# Substitutions in a nanobody against a Heteroderinae phosphoribosyltransferase domain-containing protein

The target was a phosphoribosyltransferase domain-containing protein from Heteroderinae, possibly a single domain of it.

Target sequence: MEESAERRALVVEDGAGHPLSLFSVPDCYCADIDSVLIPHGLIHDRIRQLATEIHREIGDRPLVLICLLKGAYRFFAVLAEWLAELRLTCNSGLSSIDGSLGGANVLLVDDIFDTGLTMSRVVESLNALTEPGGRIWTAVLLTKRTPRRRKDALREDFVAFSIPDRFVVGFGMDYNQRFRDLSHICVISQSGIAKYKSGR

Starting nanobody (VHH), numbered sequentially along the chain: QVQLQESGGGLVQAGGSLRLSCAASGSTSSILAMGWYRQAPGKEREFVAGITSSGRTNYADSVKGRFTISRDNDTVYLQMNSLKPEDTAVYYCAATVHLGLGGVLLKNYWGQGTQVTVSS

In silico complex, binder last:
Amino acid sequence: MEESAERRALVVEDGAGHPLSLFSVPDCYCADIDSVLIPHGLIHDRIRQLATEIHREIGDRPLVLICLLKGAYRFFAVLAEWLAELRLTCNSGLSSIDGSLGGANVLLVDDIFDTGLTMSRVVESLNALTEPGGRIWTAVLLTKRTPRRRKDALREDFVAFSIPDRFVVGFGMDYNQRFRDLSHICVISQSGIAKYKSGR
Amino acid sequence: QVQLQESGGGLVQAGGSLRLSCAASGSTSSILAMGWYRQAPGKEREFVAGITSSGRTNYADSVKGRFTISRDNDTVYLQMNSLKPEDTAVYYCAATVHLGLGGVLLKNYWGQGTQVTVSS
């Protein structure tokens, strides 16, 4: 029987989170963060495995990676390097000798999938780039379990983590241009939200 | 387009050393991963060594401890020590490069190969 359409995301349970004291968090953010939701090491290990899943599906075919938002740049960079390593080390070397051309294949990379509306518009806009023979896949670091989401609005093809409906920052993701430099994915505190609400 | 040019192959006696080089040109983009494959007559092409832009290295079991891969900008080197007759092959440079104007193109590129012959 074909595997279900369910995502292979690592599920972060409702109520999950770790005390800040157990992790390296810059002192300037300690009052602004409630918890470490996903530690840095777990993010990297999961992205490595996600790259393996993507490589298994797409293989050595030429692939355009498109990073949709600045918040996804760190995820994008780590993913792209693992994908490149996999193409170099796990390939027999035969399929790519003259594979300089192929249909346009696209992997859209984003940080958070919550409603699916933005991703759907981007996919529609990119369909012309994939011309006959090409495909569009989507990869997200996080998918939120939120009441706002209609499950069938869009399918994510690759998902690293499924998270509760929390306001997260770190690993490139920001709130008003803050917190991108956190190595962990963290839950912002109410005081952090209030502190930076007006771009302060 | 990325172009890969190997150099440093040749004839060497068993126990000797060679240093292969591979220079990438034709793009200002960063190389994400680069490495070496080899193909002996009548055999399939096999992975030898690779290095990523972050410096992670991988080696085939048959060359561990004898070969060392290193990188200087867009040039990758393979130092081959304690060479054995079974190392005789055409050595190909391979790269996965970042070719982006607003995105990343993951594409494998290959050099034309350089012959390494190890006499007993």

All structures and outcomes here were computed, and none was checked by experiment.

## Step 1: L106F

L106F, in CDR3, ranked worse than the starting design. The binder's Leu106 had hydrogen-bonded, backbone to backbone, with target Leu63, while its side chain rested against Leu65, Leu83 and Arg87, between a strand and a helix. With phenylalanine, no reliable pose was found. A rigid ring may have been too bulky for that space. The starting design remained the template.

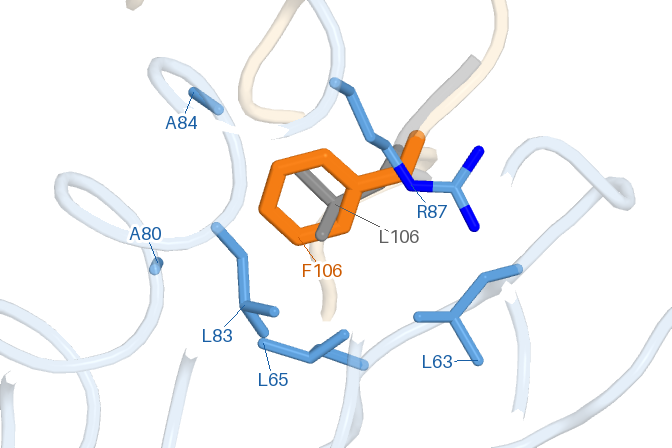
L106F near target Leu63, Leu65, Leu83 and Arg87, with the old side chain in gray, the new one in orange and target residues in blue. In every panel, a dashed line is a polar contact in that particular model; a bond that most other predictions lack is treated as absent in the text.

## Step 2: V104A

The calculation favored V104A, also in CDR3. Val104 had formed a main-chain hydrogen bond with target Leu65 and packed against Leu65 and Phe76. Alanine kept both interactions with Leu65 but gave up the Phe76 contact. The lost contact did not explain the gain, though a smaller side chain may have let the two backbones pair more comfortably. This variant became the template.

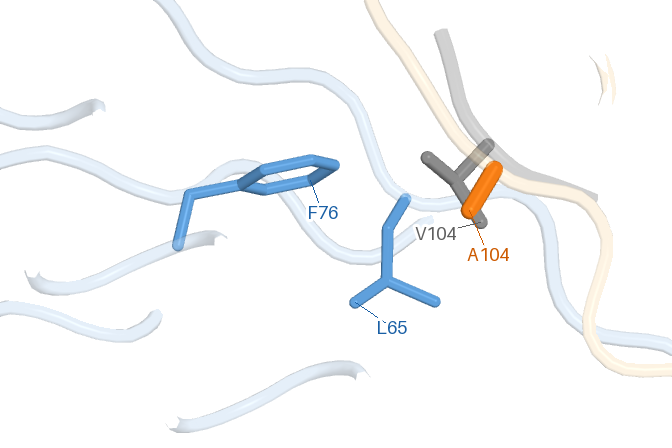
V104A beside target Leu65 and Phe76.

## Step 3: G103I

G103I ranked higher and was carried forward. Gly103 in CDR3 had only grazed target Leu65 and Phe76, and isoleucine added just a light touch on Val64. Such faint contacts accounted for little. One possibility was that a β-branched residue, which prefers an extended backbone, steadied this stretch of the loop alongside the target strand.

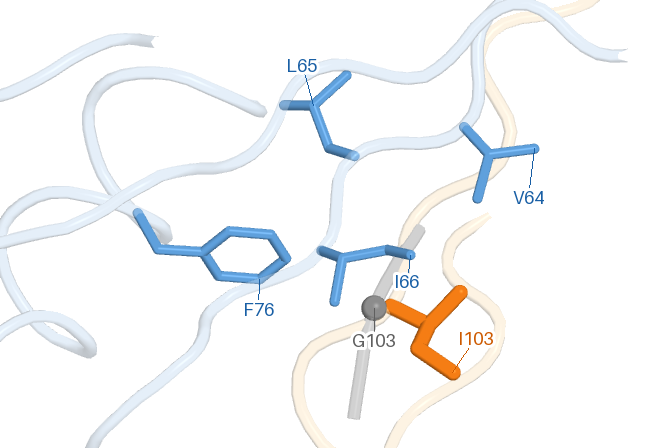
G103I with target Val64, Leu65, Ile66 and Phe76.

## Step 4: N58Y

N58Y, in CDR2, was disfavored by the calculation. Asn58 had hydrogen-bonded to target Glu85 and leaned on Thr89. Tyrosine preserved both interactions and also packed against Glu85, so the contacts offered no clear reason for the drop. The template kept Asn58 at this step.

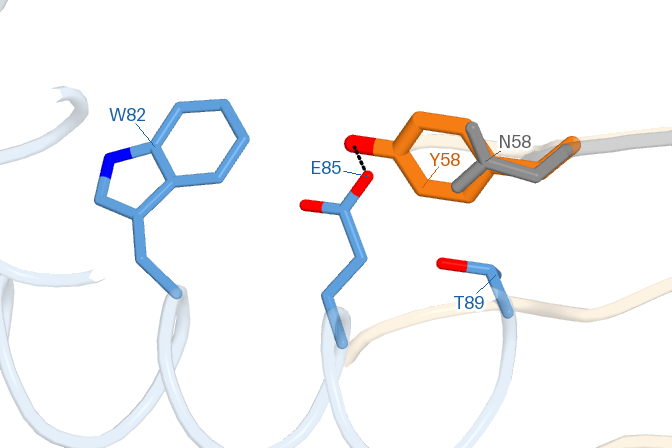
N58Y near target Trp82, Glu85 and Thr89.

## Step 5: N58Y and T96S

Together, N58Y and T96S ranked better than the template. Tyr58 retained the hydrogen bond to target Glu85 and the Thr89 contact, and its ring also lay against Glu85 and Leu88. In CDR3, Thr96 had packed against target Ala84, which the smaller serine only brushed.

Elsewhere, the binder's Phe47 gained a backbone hydrogen bond to target Asn91, Ala104 reached Phe76, and Leu105 met Val64. The binder's Thr52 and Ser54 lost their interactions with Glu81. Since N58Y alone had ranked lower, T96S made the difference in the presence of tyrosine, perhaps by giving the binder room to settle differently on the helix. Serine was not tested alone. Both substitutions entered the template.

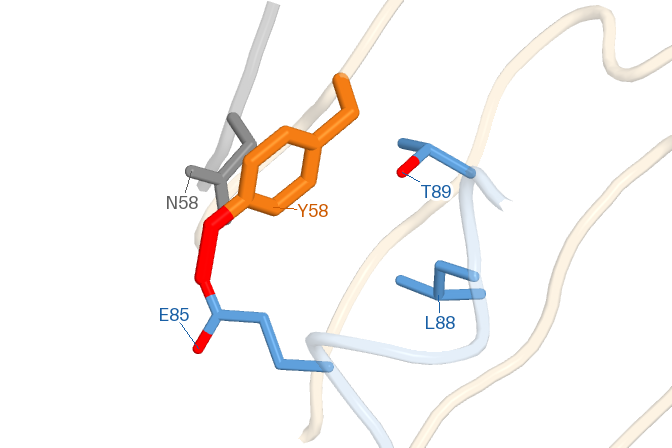
N58Y with target Glu85, Leu88 and Thr89.

## Step 6: I51Y and A104P

The pairing of I51Y with A104P ranked far worse and gave no dependable pose. Ile51 in CDR2 had made only glancing contact with target Leu88, whereas Ala104 had bonded to the Leu65 backbone and packed against Phe76. Proline lacks an amide hydrogen and could have disrupted that strand pairing, but a bulky tyrosine might equally have disturbed CDR2. Neither was kept.

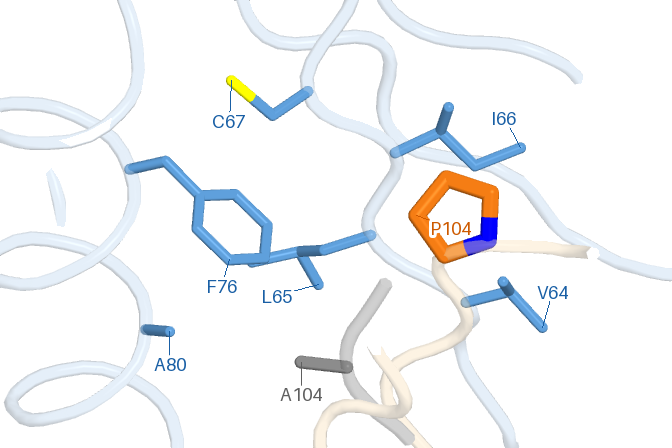
A104P, laid onto the earlier design's pose, with target Val64, Leu65, Ile66, Cys67 and Phe76.

## Step 7: L32I and L105M

L32I combined with L105M was predicted to be helpful. In CDR1, Leu32 had covered target Ala80 and Ala84, and isoleucine extended that contact to Glu81. In CDR3, methionine rested on target Val64 as leucine had.

The binder's Ser54 recovered a hydrogen bond to Glu81, and Arg56 regained its salt bridge to Glu81 and its packing against Trp82, while Leu106 lost a contact with target Ala84. A closer fit around Glu81 may have produced the gain, though neither substitution could be credited separately. Both were carried forward.

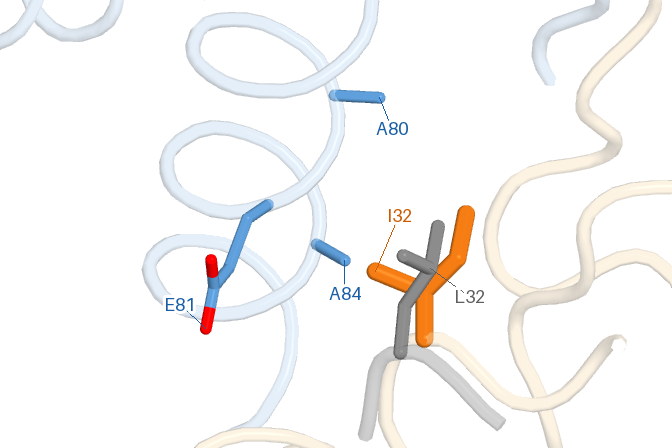
L32I against target Ala80, Glu81 and Ala84.

## Step 8: L101M

L101M left the ranking about the same. Leu101 in CDR3 had scarcely reached target Tyr73, and methionine held no persistent contact. The binder also lost the Ser54 hydrogen bond to Glu81, the Arg56 packing against Trp82 and the Lys107 packing against Arg87, at no evident cost. Position 101 appeared peripheral, and the template retained leucine.

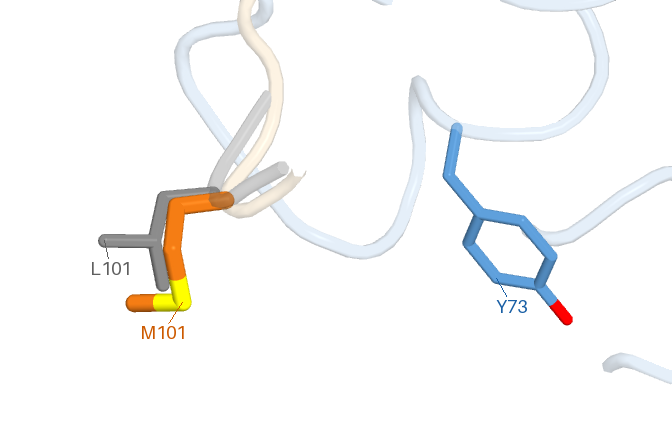
L101M near target Tyr73.

## Step 9: A104I

With A104I, the design ranked far lower. Ala104 had combined its backbone bond to target Leu65 with a contact on Phe76, but the isoleucine variant could not be placed with confidence. Together with the earlier preference for alanine over valine, this suggested little room between the target's strand and helix. Ala104 stayed.

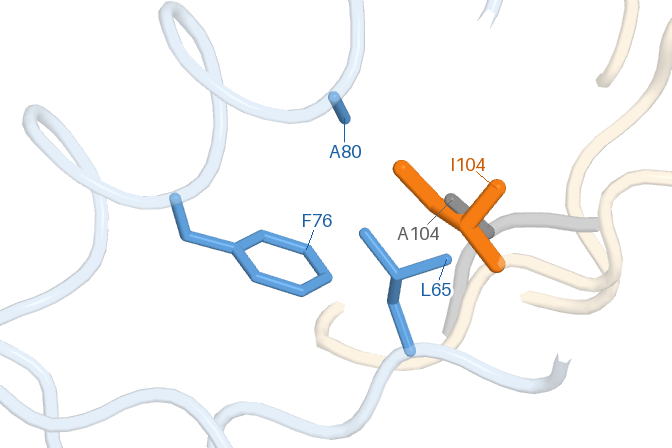
A104I with target Leu65, Phe76 and Ala80.

## Step 10: S96E and L106G

S96E with L106G was strongly disfavored, and no trustworthy pose emerged. Ser96 had lightly touched target Ala84. Leu106 had bonded to the Leu63 backbone and nestled among Leu63, Leu65, Leu83 and Arg87. Glycine would have left that largely hydrophobic space empty, while glutamate would have brought a charge up to a nonpolar patch. Either could have been responsible, and both were discarded.

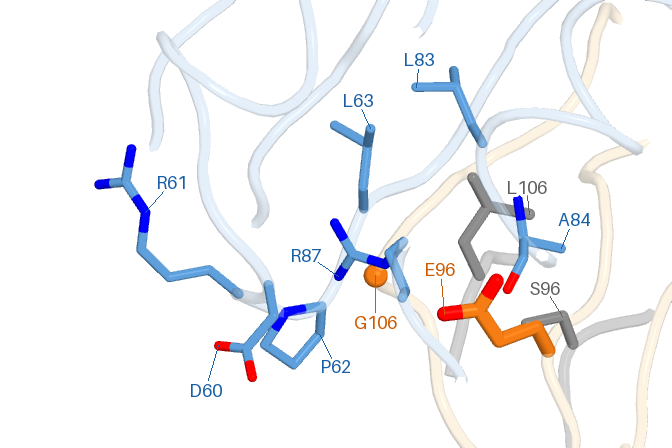
L106G and S96E, laid onto the earlier design's pose, with target Leu63, Leu83, Ala84 and Arg87.

## Step 11: M34Y and R56Y

M34Y and R56Y together ranked much worse. Met34 in CDR1 had just skimmed target Leu88, but Arg56 in CDR2 had formed salt bridges with Glu81 and Glu85 and packed against Trp82 and Glu85. The variant had no convincing pose. Removing the positive charge was a plausible cause, although tyrosine at 34 might also have crowded the nanobody's core. The template was unchanged.

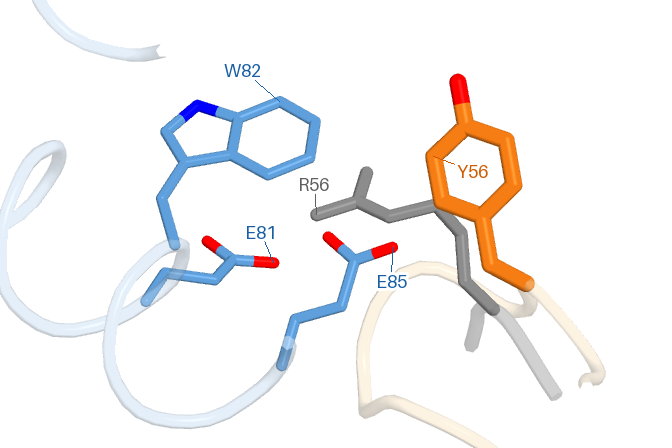
R56Y near target Glu81, Trp82 and Glu85.

## Step 12: G102F and Y109F

The CDR3 pair G102F and Y109F was predicted to be very harmful, leaving the pose uncertain. Gly102 had made a main-chain hydrogen bond with target Cys67, and Tyr109 had no lasting target contact. A ring at 102 may have obstructed the backbone pairing, but an effect of the lost Tyr109 hydroxyl on the loop could not be excluded. Neither substitution was retained.

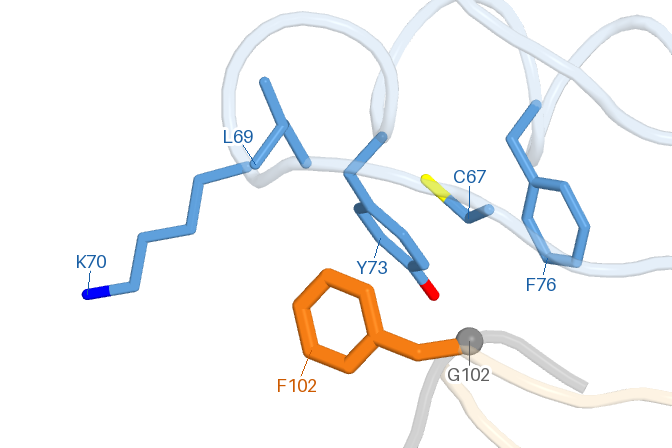
G102F with target Cys67, Leu69, Lys70, Tyr73 and Phe76.

## Step 13: R56W

R56W on its own ranked far below the template and yielded no reliable pose. Tryptophan offered a broad surface that might have packed against target Trp82, but it could not replace the salt bridges from Arg56 to Glu81 and Glu85. This acidic face of the helix appeared to need a long, positively charged partner, although the ring's bulk may also have mattered. Arg56 was kept.

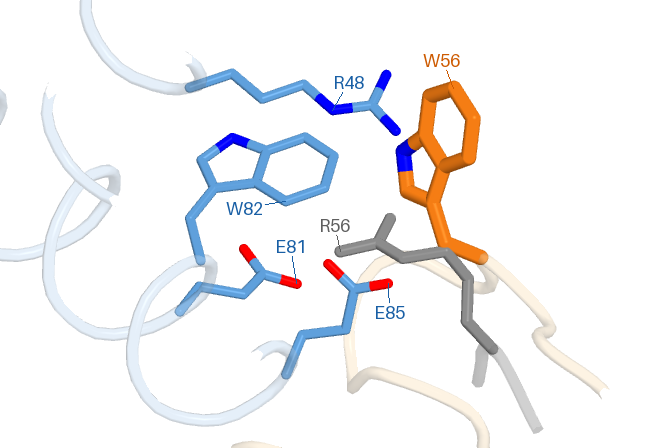
R56W near target Arg48, Glu81, Trp82 and Glu85.

## Step 14: R56A and S96E

The calculation strongly disfavored R56A with S96E, finding no credible placement. Alanine was too short to reproduce the Arg56 contacts with target Glu81, Trp82 and Glu85. Glutamate replaced the small serine beside target Ala84, adding negative charge near an already acidic helix. The result fit a need for arginine at 56 without isolating it, and the pair was dropped.

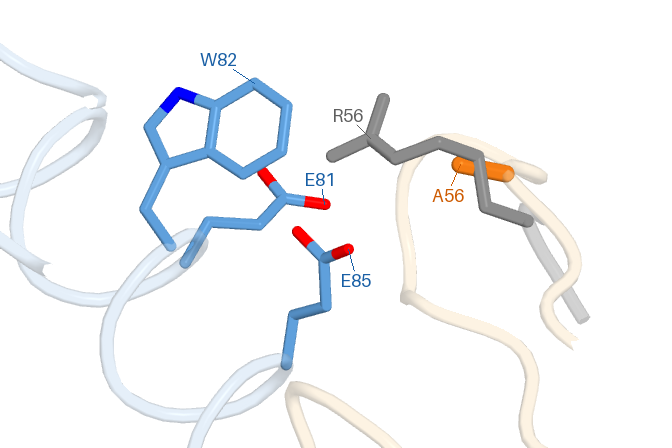
R56A with target Glu81, Trp82 and Glu85.

## Step 15: L101T

L101T was predicted to be harmless, with essentially no change in rank. Threonine packed against target Tyr73, which leucine had only grazed, while the binder's Ala33 lost its contact with target Ala84. As with methionine, the side chain at 101 seemed to matter little. Leu101 remained in the template.

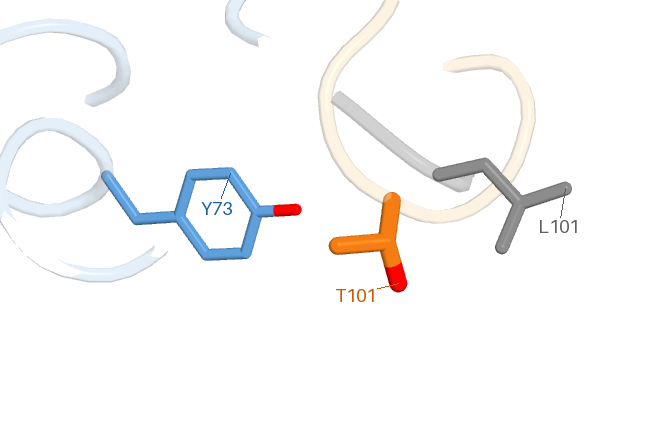
L101T beside target Tyr73.

## Step 16: H98P and A104L

H98P plus A104L ranked far worse, with no well-defined pose. His98 in CDR3 and Ala104 had both packed against target Phe76, and Ala104 had also paired with the Leu65 backbone. Leucine probably crowded position 104, as isoleucine seemed to, but proline could also have reshaped the loop and removed the histidine's contact. Both were set aside.

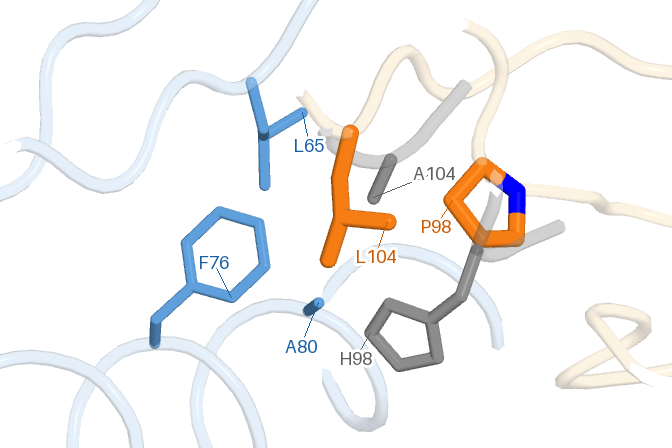
A104L and H98P with target Leu65, Phe76 and Ala80.

## Step 17: I51T

I51T ranked about level with the template. Isoleucine and threonine each made only marginal contact with target Leu88. The smaller, more polar residue preserved the β-branched shape, which may have been enough at a position so little involved in the interface. The template kept Ile51.

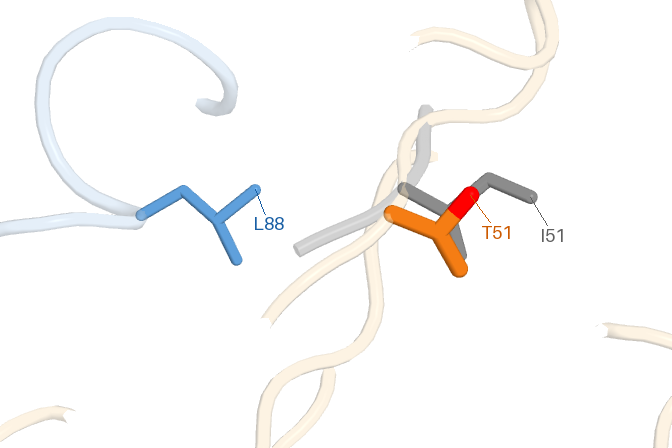
I51T near target Leu88.

## Step 18: A104H

A104H ranked much lower. Where alanine had fitted against target Phe76 and bonded to the Leu65 backbone, histidine gave no dependable pose. Its polar ring was probably both too large and poorly suited to these hydrophobic surroundings. The substitution was not adopted.

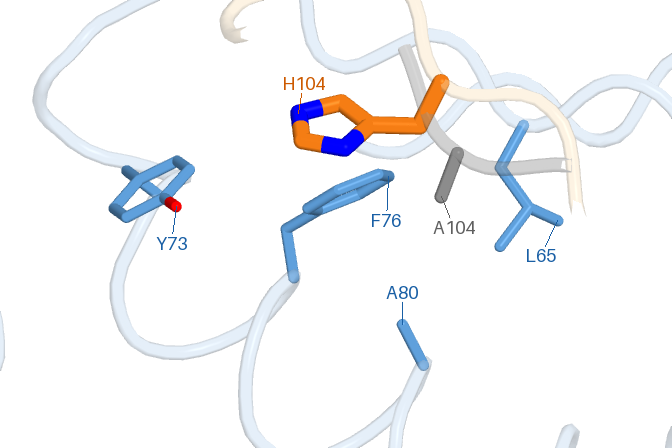
A104H with target Leu65, Tyr73, Phe76 and Ala80.

## The resulting design

The best design was the template from step 7, carrying L32I, N58Y, T96S, G103I, V104A and L105M. It ranked far better than the start, and its interface was predicted with confidence.

Final sequence: QVQLQESGGGLVQAGGSLRLSCAASGSTSSIIAMGWYRQAPGKEREFVAGITSSGRTYYADSVKGRFTISRDNDTVYLQMNSLKPEDTAVYYCAASVHLGLGIAMLKNYWGQGTQVTVSS

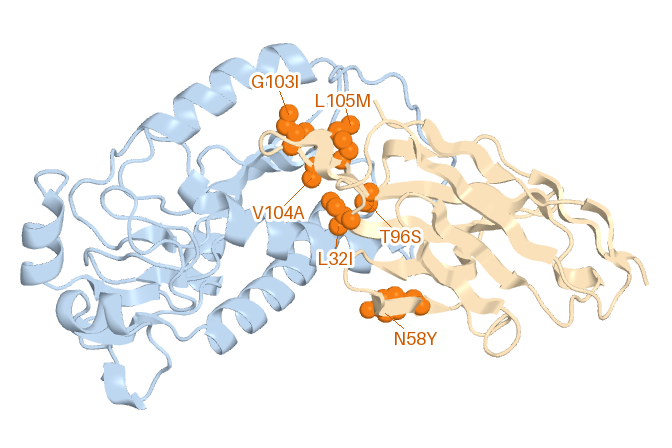
The whole final complex, with the target in pale blue, the binder in pale orange and side chains that differ from the start as orange spheres.

## What the predictions favored against this target

The predictions favored a CDR3 lying along the target's strand, with binder Gly102, Ala104 and Leu106 bonded through their backbones to Cys67, Leu65 and Leu63. Position 104 did best with a small side chain beside target Phe76, and position 106 with leucine between strand and helix. Isoleucine was preferred to glycine at 103. Around this stretch, binder His98 met Phe76, Met105 met Val64, and Lys107 and Asn108 added hydrogen bonds.

On the target's helix, the calculation favored a positive charge at binder position 56, where arginine bridged Glu81 and Glu85, supported by hydrogen bonds from Ser54 and Tyr58. Tyrosine at 58 helped only alongside serine at 96. Nonpolar binder residues Ile32, Ala33 and Phe47 covered target Ala80, Ala84 and Leu88, while framework Tyr37 bonded to the Leu88 backbone.

The clearest things to avoid were large side chains at 104, phenylalanine at 106 and tryptophan in place of Arg56. Other replacements of Arg56, proline at 98 or 104, glutamate at 96, glycine at 106 and aromatic rings at 34, 51 or 102 were disfavored only in pairs, so their individual costs remained uncertain. Modest changes at 51 and 101 were tolerated but brought no predicted benefit.